Antibody Fv variants against riboflavin synthase

The target is riboflavin synthase from Parachlamydiaceae, or possibly one domain of it. The site spans helices, strands and loops, and offers charged side chains, exposed backbone and a hydrophobic patch. All structures and binding effects here are computed, not measured.

Target sequence: MFTGIVEELGSITAIDWKSEGARFHIQASKVLSDAKQGDSISVNGCCLTIVDHHAQGWCCDLVEETLNRTYFRTLQAGDHVNLERAIKYQDRLGGHLVQGHIDEIGQMTCKKPLKDGSWWVTIQAPPSLMRYIVHKGSIAIDGVSLTVAEIDHHHFSFAMIPHTAQATTFGIKGVGSLVNLEVDLMAKYIERLITPYQTDYSARTTS

Starting Fv: VH: QVQLVQSGAEVKKPGSSVKVSCKASGGTFTSYTMHWVRQAPGQGLEWIGRISPEDGTTNYNQKFKGRATITADKSTSTAYMELSSLRSEDTAVYYCARRGGYDLGELGYWGQGTLVTVSS VL: QIQLTQSPSSLSASVGDRVTITCSASSSSNALYWYQQKPGKAPKAWIYYGFFLESGVPSRFSGSGSGTDYTLTISSLQPEDFATYYCQQLYSGIRTFGGGTKVEIK

Predicted starting complex, target first:
Amino acid sequence: MFTGIVEELGSITAIDWKSEGARFHIQASKVLSDAKQGDSISVNGCCLTIVDHHAQGWCCDLVEETLNRTYFRTLQAGDHVNLERAIKYQDRLGGHLVQGHIDEIGQMTCKKPLKDGSWWVTIQAPPSLMRYIVHKGSIAIDGVSLTVAEIDHHHFSFAMIPHTAQATTFGIKGVGSLVNLEVDLMAKYIERLITPYQTDYSARTTS
Amino acid sequence: QVQLVQSGAEVKKPGSSVKVSCKASGGTFTSYTMHWVRQAPGQGLEWIGRISPEDGTTNYNQKFKGRATITADKSTSTAYMELSSLRSEDTAVYYCARRGGYDLGELGYWGQGTLVTVSS
Amino acid sequence: QIQLTQSPSSLSASVGDRVTITCSASSSSNALYWYQQKPGKAPKAWIYYGFFLESGVPSRFSGSGSGTDYTLTISSLQPEDFATYYCQQLYSGIRTFGGGTKVEIK
Repeated sequence: MFTGIVEELGSITAIDWKSEGARFHIQASKVLSDAKQGDSISVNGCCLTIVDHHAQGWCCDLVEETLNRTYFRTLQAGDHVNLERAIKYQDRLGGHLVQGHIDEIGQMTCKKPLKDGSWWVTIQAPPSLMRYIVHKGSIAIDGVSLTVAEIDHHHFSFAMIPHTAQATTFGIKGVGSLVNLEVDLMAKYIERLITPYQTDYSARTTS
Repeated sequence: QVQLVQSGAEVKKPGSSVKVSCKASGGTFTSYTMHWVRQAPGQGLEWIGRISPEDGTTNYNQKFKGRATITADKSTSTAYMELSSLRSEDTAVYYCARRGGYDLGELGYWGQGTLVTVSS
Repeated sequence: QIQLTQSPSSLSASVGDRVTITCSASSSSNALYWYQQKPGKAPKAWIYYGFFLESGVPSRFSGSGSGTDYTLTISSLQPEDFATYYCQQLYSGIRTFGGGTKVEIK
């Protein structure tokens, strides 16, 4: 479990591609200060397990399912990544509950500066995901907890404060960039619990 | 505005080598990978390999390992592709292409192409 | 060793027709791209990740599919859509292009 508050901007130092899956080597320091083998670190919102580590870096294994749900196939040495350690008991929940299980990939379609130094950012998401995205709801984008300000068809937008731009890959990504999306866990639970009742109402289509 | 300008057409004999250049402007040269793609006359596209100009790391299509060498010169913002032991089937237009954006996997910017003709 | 098969290799269609191009890969990957190439010019990036349109691509273009099978669709063919379309898969750091589909307007 994560909070969606990025702790450190790391970088990929190497990728060992396998016939299926990959091993990522990631430069980091802060998130490794109390690290143990087997611990979880969020990498651009994806929960990955520490296989081995040292003071300046760590490595993790990615299975094909992870590669197929993220944009990680496009990454290479030198690319930056958002890092967050898994929460401890009694940690502050500064964002929202984030599992580190990516739902789908989105694309940044707008990034405009605002007068107050913040940014207006628009993301295009797959249609299947938009039903979980609600006005003033939370969403994790590359592991960053953000509040949805506007929704329009297959797009949603948020205001990004300057700290988020400085502390995350959102400061270096632009229009066209891909992002990992995880919708709020609450939306998934609500859908599961109400789906039998909505089938009855949805079947009442008037022609 | 990103622009990629390639060296001019070349005619080569079988067994020789060719070195094609690609000069980048309008962007940060060291932050984005440079790729080489070729297209034989009337044929499709074929990826040769790429270089990261920041640290010089390369990755090649297995078909070209041992024959292709991709390099970069940060001081001139220029990438190079050298293909050795040329054969007639290496006759093609050779393109350089830059990665479209940070963390993107598409080839977003392309040079004009360099025709390399290998004739016996 | 990854192989991409595009179908058809060429087609002729009238302005206003719906055109469908398929790309089938030997290995599953979500990193599937489409490029448009006009005669005598370099390719242009067109669709990312099987779905997302490049800036400036008309909304009559769409991409769909997953895993090994992807489709590019033009809902209403226009004269400027005459070109060759290539799919490209990214798998394990290796880029593989399909054989291309030449679209001719009749």

HC and LC mark the binder's heavy and light chains, and residues without either label belong to the target. Numbering is sequential along each chain and follows no antibody scheme. Each design is compared with the parent, the best design so far. At the start, LC CDR1 and CDR3 surround Arg73, LC CDR2 covers Ile105 and Leu178, and HC CDR3 forms salt bridges with Asp79 and Lys173.

Design 1. The LC A31D/G93Y substitutions are predicted to compromise affinity severely. LC Asp31 adds a salt bridge to the alanine's packing against Arg73, and LC Tyr93 rests on Trp17, which the glycine only grazes. However, neighboring LC Asn30 loses its packing against Asn68 and its hydrogen bonds to the Leu67 and Thr70 backbone. These losses may outweigh the new contacts, though neither substitution is tested alone.

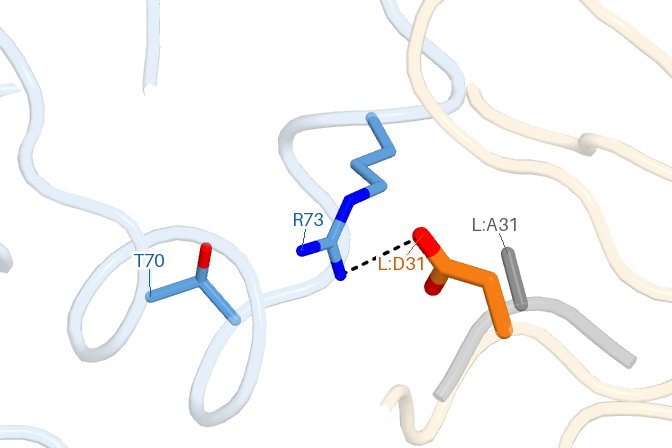
LC A31D beside target Thr70 and Arg73, with the old side chain gray, the new one orange and target residues blue. Dashes in these pictures mark polar contacts in a single prediction; the text counts only contacts that most of the models share.

Design 2. Summary line: LC N30F/Y91W and binding to the target. Predicted direction: steeply downward. In the parent, LC Asn30 hydrogen bonds to Arg73 and the backbone of Leu67, Asn68 and Thr70, while LC Tyr91 bonds to Glu64 and the Ser19 backbone. The variant cannot be placed reliably. Phenylalanine lacks the amide and tryptophan the hydroxyl, so either could disrupt this polar network.

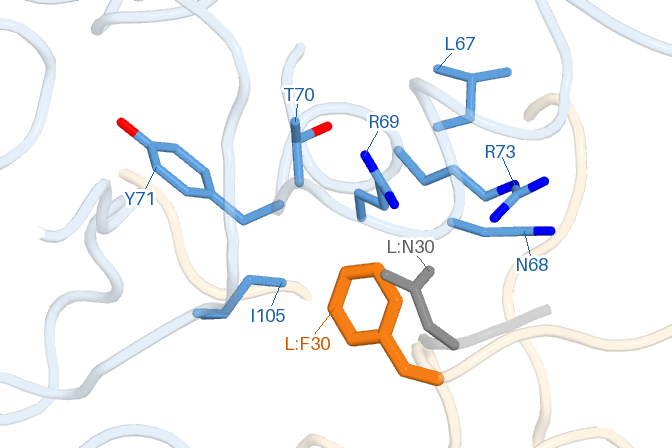
LC N30F with target Leu67, Asn68, Thr70 and Arg73.

Design 3. Under LC A31Q, the modelled affinity moves sharply downward. LC Ala31 sits against Arg73, and the glutamine variant has no dependable binding geometry. Together with design 1, this suggests that the position has little room for more than a methyl group.

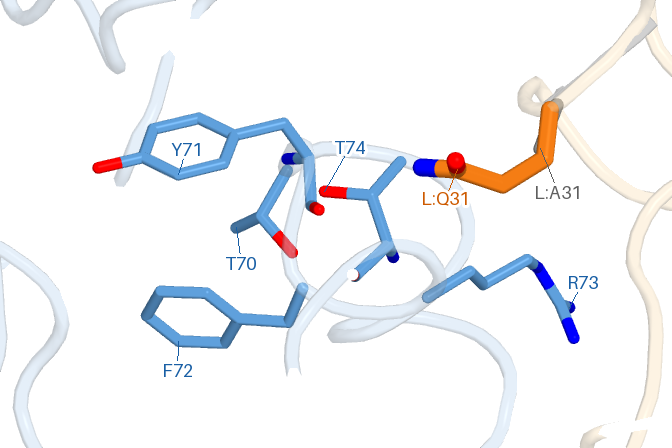
LC A31Q, laid onto the parent's pose, near target Thr70, Tyr71, Arg73 and Thr74.

Design 4. The HC R99F substitution is predicted to spare affinity. HC Arg99, in CDR3, pairs with Asp79, bonds to the Thr74 backbone and lies against Gln76, whereas phenylalanine only brushes Gln76. Elsewhere, LC Ser28 gains a hydrogen bond to Asn68 and LC Asn30 loses its bond to Arg73. The arginine's contacts may yield little net benefit once the cost of shedding water is paid. The parent stays.

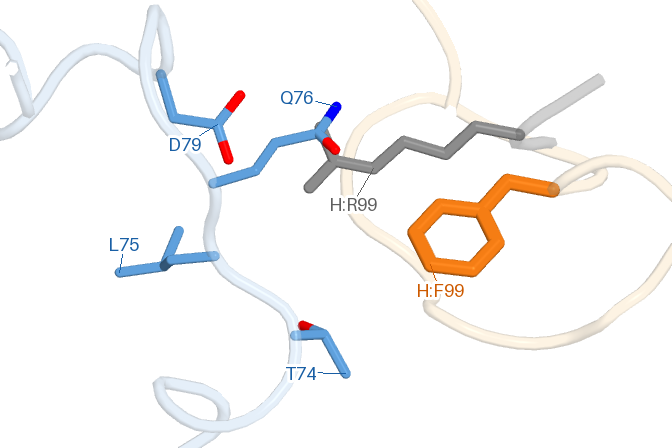
HC R99F with target Thr74, Leu75, Gln76 and Asp79.

Design 5. Summary line: LC F51E/F52Y and target binding. Computed direction: far downward. In the parent's CDR2, LC Phe51 skims Gln124, and LC Phe52 covers Ile105, Gly106, Gln107 and Leu178. No trustworthy pose emerges for the variant. Adding a charge and a hydroxyl beside a partly hydrophobic surface may be costly, but their effects cannot be separated.

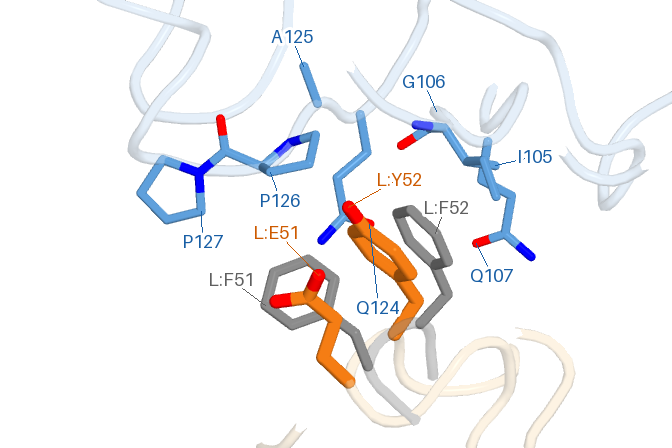
LC F51E/F52Y, laid onto the parent's pose, near target Ile105, Gln107, Gln124 and Pro126.

Design 6. Under HC D103W with LC N30L, the expected affinity falls steeply. The parent's HC Asp103 forms a salt bridge with Lys173 and lies against Tyr71. Tryptophan removes that charge, and leucine cannot reproduce the side-chain hydrogen bonds of LC Asn30. The variant's placement is uncertain. As in design 2, loss of the asparagine is a plausible cause, confounded by a second change.

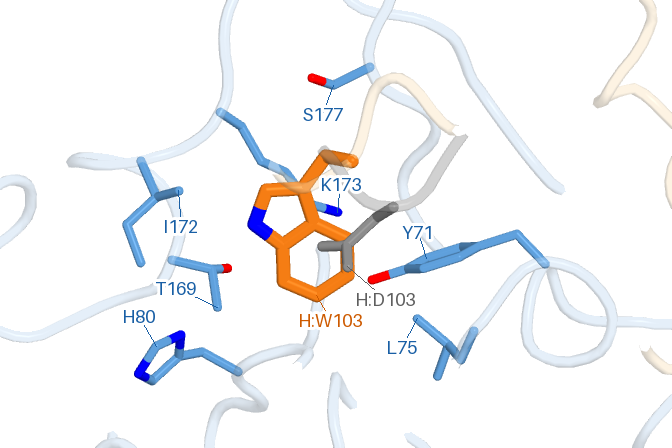
HC D103W with target Tyr71, Leu75, His80 and Lys173.

Design 7. The LC F52L substitution leaves predicted affinity about level. Leucine keeps the ring's contacts with Gln107 and Leu178 but gives up Ile105 and Gly106, and LC Asn30 loses its bond to Arg73. A smaller hydrophobic side chain appears adequate here. The substitution is not carried forward.

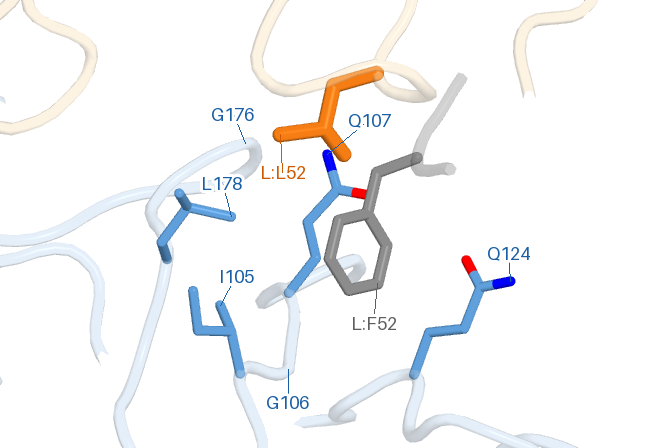
LC F52L with target Ile105, Gly106, Gln107 and Leu178.

Design 8. Summary line: LC S29A/F52L and target binding. Predicted direction: strongly downward. LC Ser29 touches and hydrogen bonds to Arg73, while alanine makes only glancing contact with Arg73 and Asn68. LC Leu52 now retains just Gln107, and LC Tyr49 loses its bond to the Tyr71 backbone. Since LC F52L alone is tolerated, removing the serine hydroxyl is the likely cause, either by itself or in combination with the leucine.

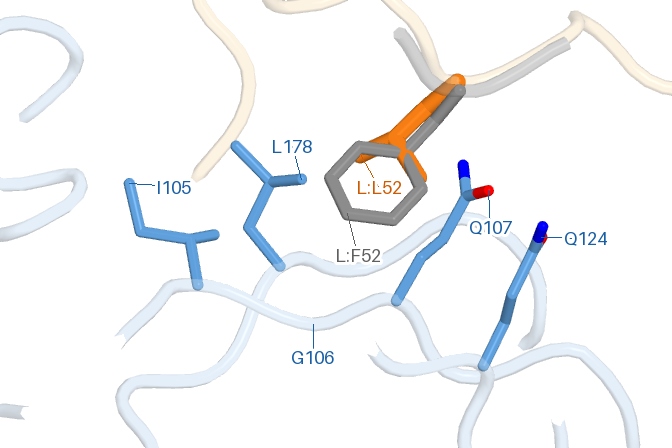
LC F52L in the double variant, with target Ile105, Gln107 and Leu178.

Design 9. Under LC Y49D, the computed affinity moves far downward. LC Tyr49, in CDR2, nestles among Tyr71, Thr74, Ile105 and Leu178 and bonds to the Tyr71 backbone. The variant gives no reliable complex. A short, charged aspartate probably leaves the ring's space unfilled and is poorly suited to these largely nonpolar neighbors.

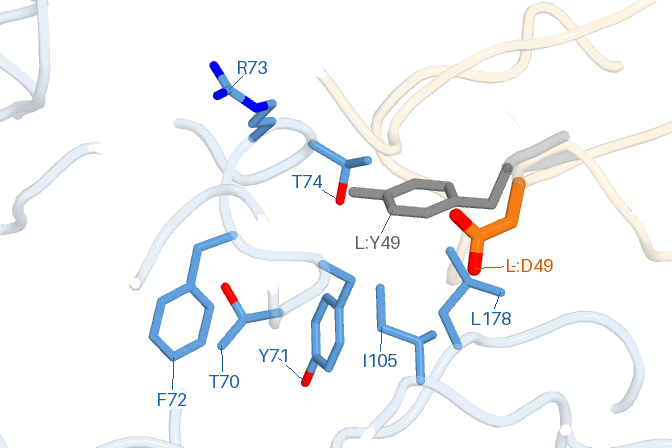
LC Y49D, laid onto the parent's pose, among target Tyr71, Thr74, Ile105 and Leu178.

Design 10. The LC S29L/Y91P substitutions are expected to compromise affinity heavily. Both original residues flank Arg73, with LC Ser29 bonding to it and LC Tyr91 bonding to Glu64 and the Ser19 backbone. The new contacts cannot be assigned with confidence. Both hydroxyls disappear, and proline may also distort LC CDR3, so either change could be responsible.

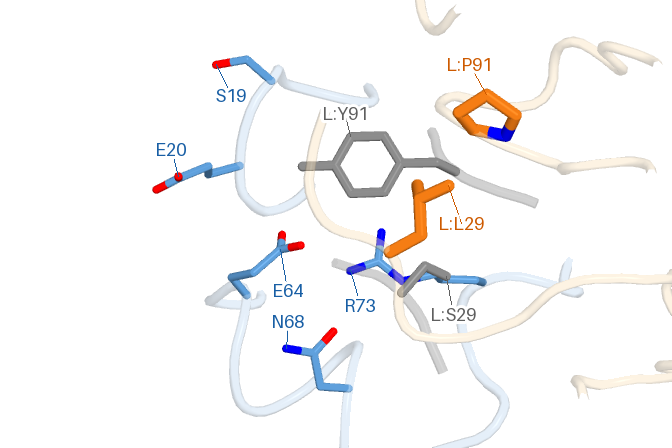
LC S29L/Y91P with target Ser19, Glu64, Asn68 and Arg73.

Design 11. Summary line: HC E54Y and target binding. Predicted direction: upward. HC Glu54, in CDR2, has no lasting contact with the target, whereas tyrosine lies against Ala77 and Gly78. Such small residues plausibly let a flat ring approach the backbone and extend the interface. The predicted gain comes despite loss of the bond from LC Asn30 to Arg73. This design becomes the parent.

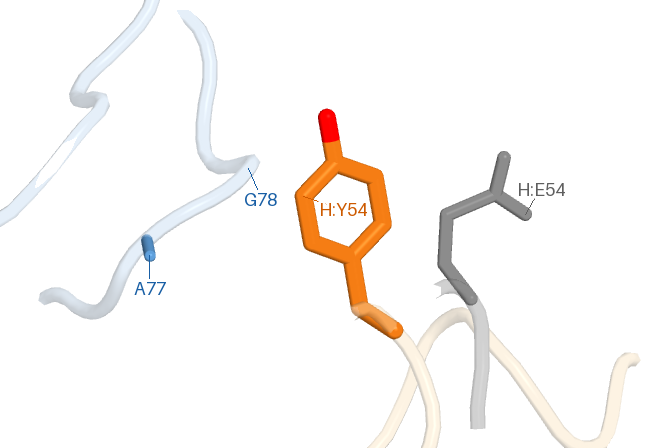
HC E54Y with target Ala77 and Gly78.

Design 12. Under HC T33N, the modelled affinity moves upward. In the current parent, HC Thr33 of CDR1 scarcely reaches Gln76. Asparagine settles against it and hydrogen bonds to it through both backbone and side chain, although LC Phe51 loses a contact with Pro126. An amide can both donate and accept hydrogen bonds, which probably suits this glutamine. HC T33N joins HC E54Y in the parent.

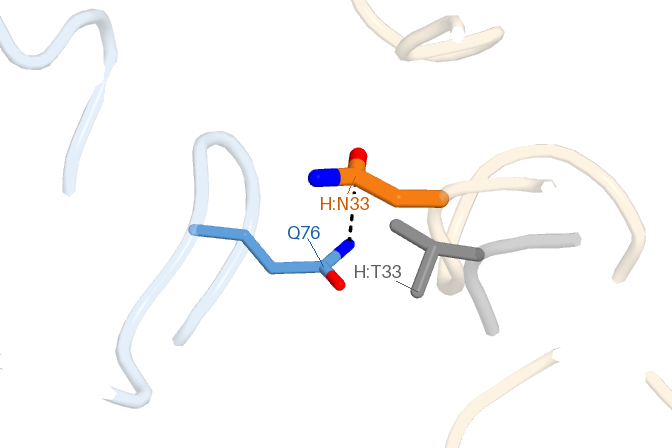
HC T33N with target Gln76.

Design 13. The HC R99P/D103Y substitutions are predicted to spare affinity. Proline gives up the arginine's contacts with Thr74, Gln76 and Asp79. HC Tyr103 loses the aspartate's salt bridge but lies against Tyr71, Leu75, Asp79 and Lys173 and bonds to the His80 backbone. Adjacent HC Tyr102 loses its own bond there, along with packing against Asp79 and Lys173. Gains and losses may roughly cancel, and the parent is retained.

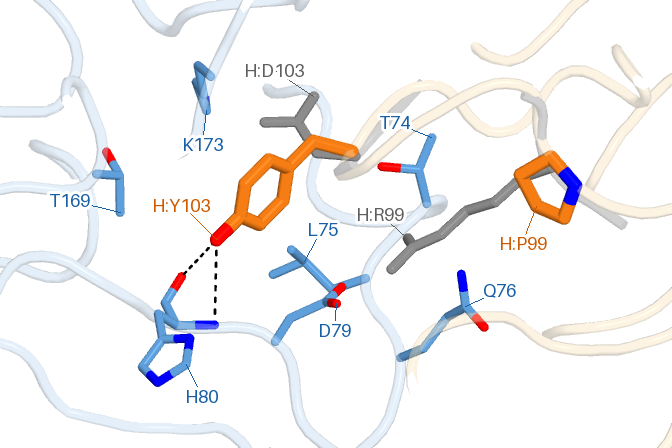
HC R99P/D103Y with target Leu75, Gln76, Asp79, His80 and Lys173.

Design 14. Summary line: HC D103Y/L104T and target binding. Computed direction: upward. HC Tyr103 again trades the salt bridge for broader packing and a bond to the His80 backbone, and now also pairs backbone to backbone with Leu178. HC Thr104 touches Gly176, where leucine touches Ser177. HC Tyr102 gains a backbone bond to Ser177 while losing Asp79 and His80, and HC Asn33 loses its side-chain bond to Gln76. The loop may seat better overall. The contrast with design 13 could reflect the threonine, the retained HC Arg99 or both. Both substitutions are carried forward.

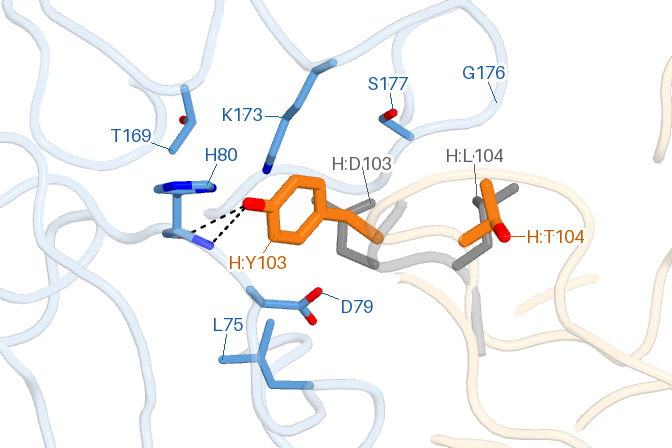
HC D103Y/L104T with target Leu75, His80, Lys173, Gly176 and Ser177.

Design 15. Under HC Y102F, the predicted affinity does not move appreciably. Phenylalanine preserves the packing against Ile172 and the backbone bond to Ser177, and HC Asn33 regains its side-chain bond to Gln76. The tyrosine hydroxyl appears dispensable in this version of the loop. The parent stays.

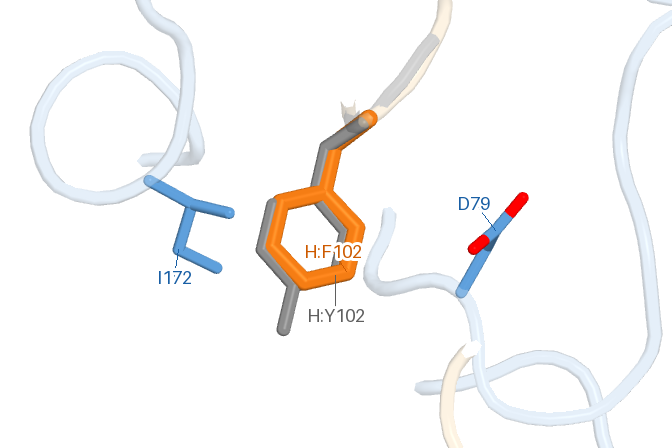
HC Y102F with target Asp79 and Ile172.

The best design overall is design 14, which carries HC T33N/E54Y/D103Y/L104T with an unchanged LC. It is predicted to bind far better than the start, and its interface is modelled with confidence.

Final Fv: VH: QVQLVQSGAEVKKPGSSVKVSCKASGGTFTSYNMHWVRQAPGQGLEWIGRISPYDGTTNYNQKFKGRATITADKSTSTAYMELSSLRSEDTAVYYCARRGGYYTGELGYWGQGTLVTVSS VL: QIQLTQSPSSLSASVGDRVTITCSASSSSNALYWYQQKPGKAPKAWIYYGFFLESGVPSRFSGSGSGTDYTLTISSLQPEDFATYYCQQLYSGIRTFGGGTKVEIK

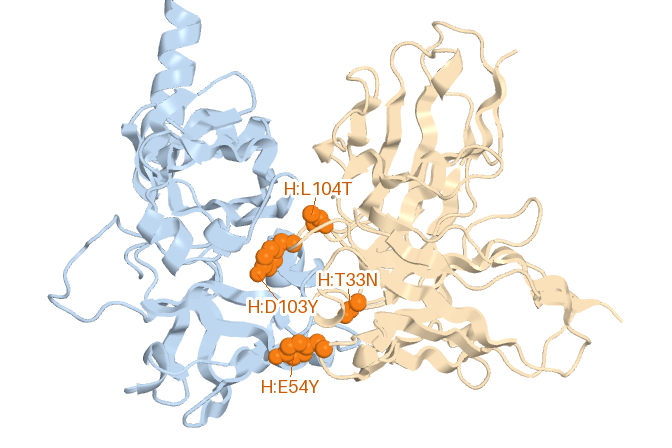
The final complex, with the target pale blue, the binder pale orange and the HC T33N/E54Y/D103Y/L104T side chains as orange spheres.

For this target, the predictions favor compact residues around Arg73: a hydroxyl at LC Ser29, an amide at LC Asn30 to engage the Leu67, Asn68 and Thr70 backbone, and a small LC Ala31. LC Tyr91 links this cluster to Ser19 and Glu64, although the evidence for it and for LC Asn30 comes only from paired substitutions. The Ile105 and Leu178 patch favors the ring of LC Tyr49 and a hydrophobic residue at LC position 52, where leucine is tolerated as a single change.

On the heavy chain, the predictions favor an amide at HC position 33 facing Gln76, an aromatic ring at HC position 54 over Ala77 and Gly78, and HC Tyr103 together with HC Thr104. Either tyrosine or phenylalanine serves at HC position 102, and HC position 99 tolerates losing its charge. The changes to avoid are added bulk or lost hydrogen-bonding groups in LC CDR1, and acidic residues in LC CDR2 near the hydrophobic patch. Salt bridges alone are a poor guide to predicted affinity at this site, where close packing and backbone hydrogen bonds appear to matter more.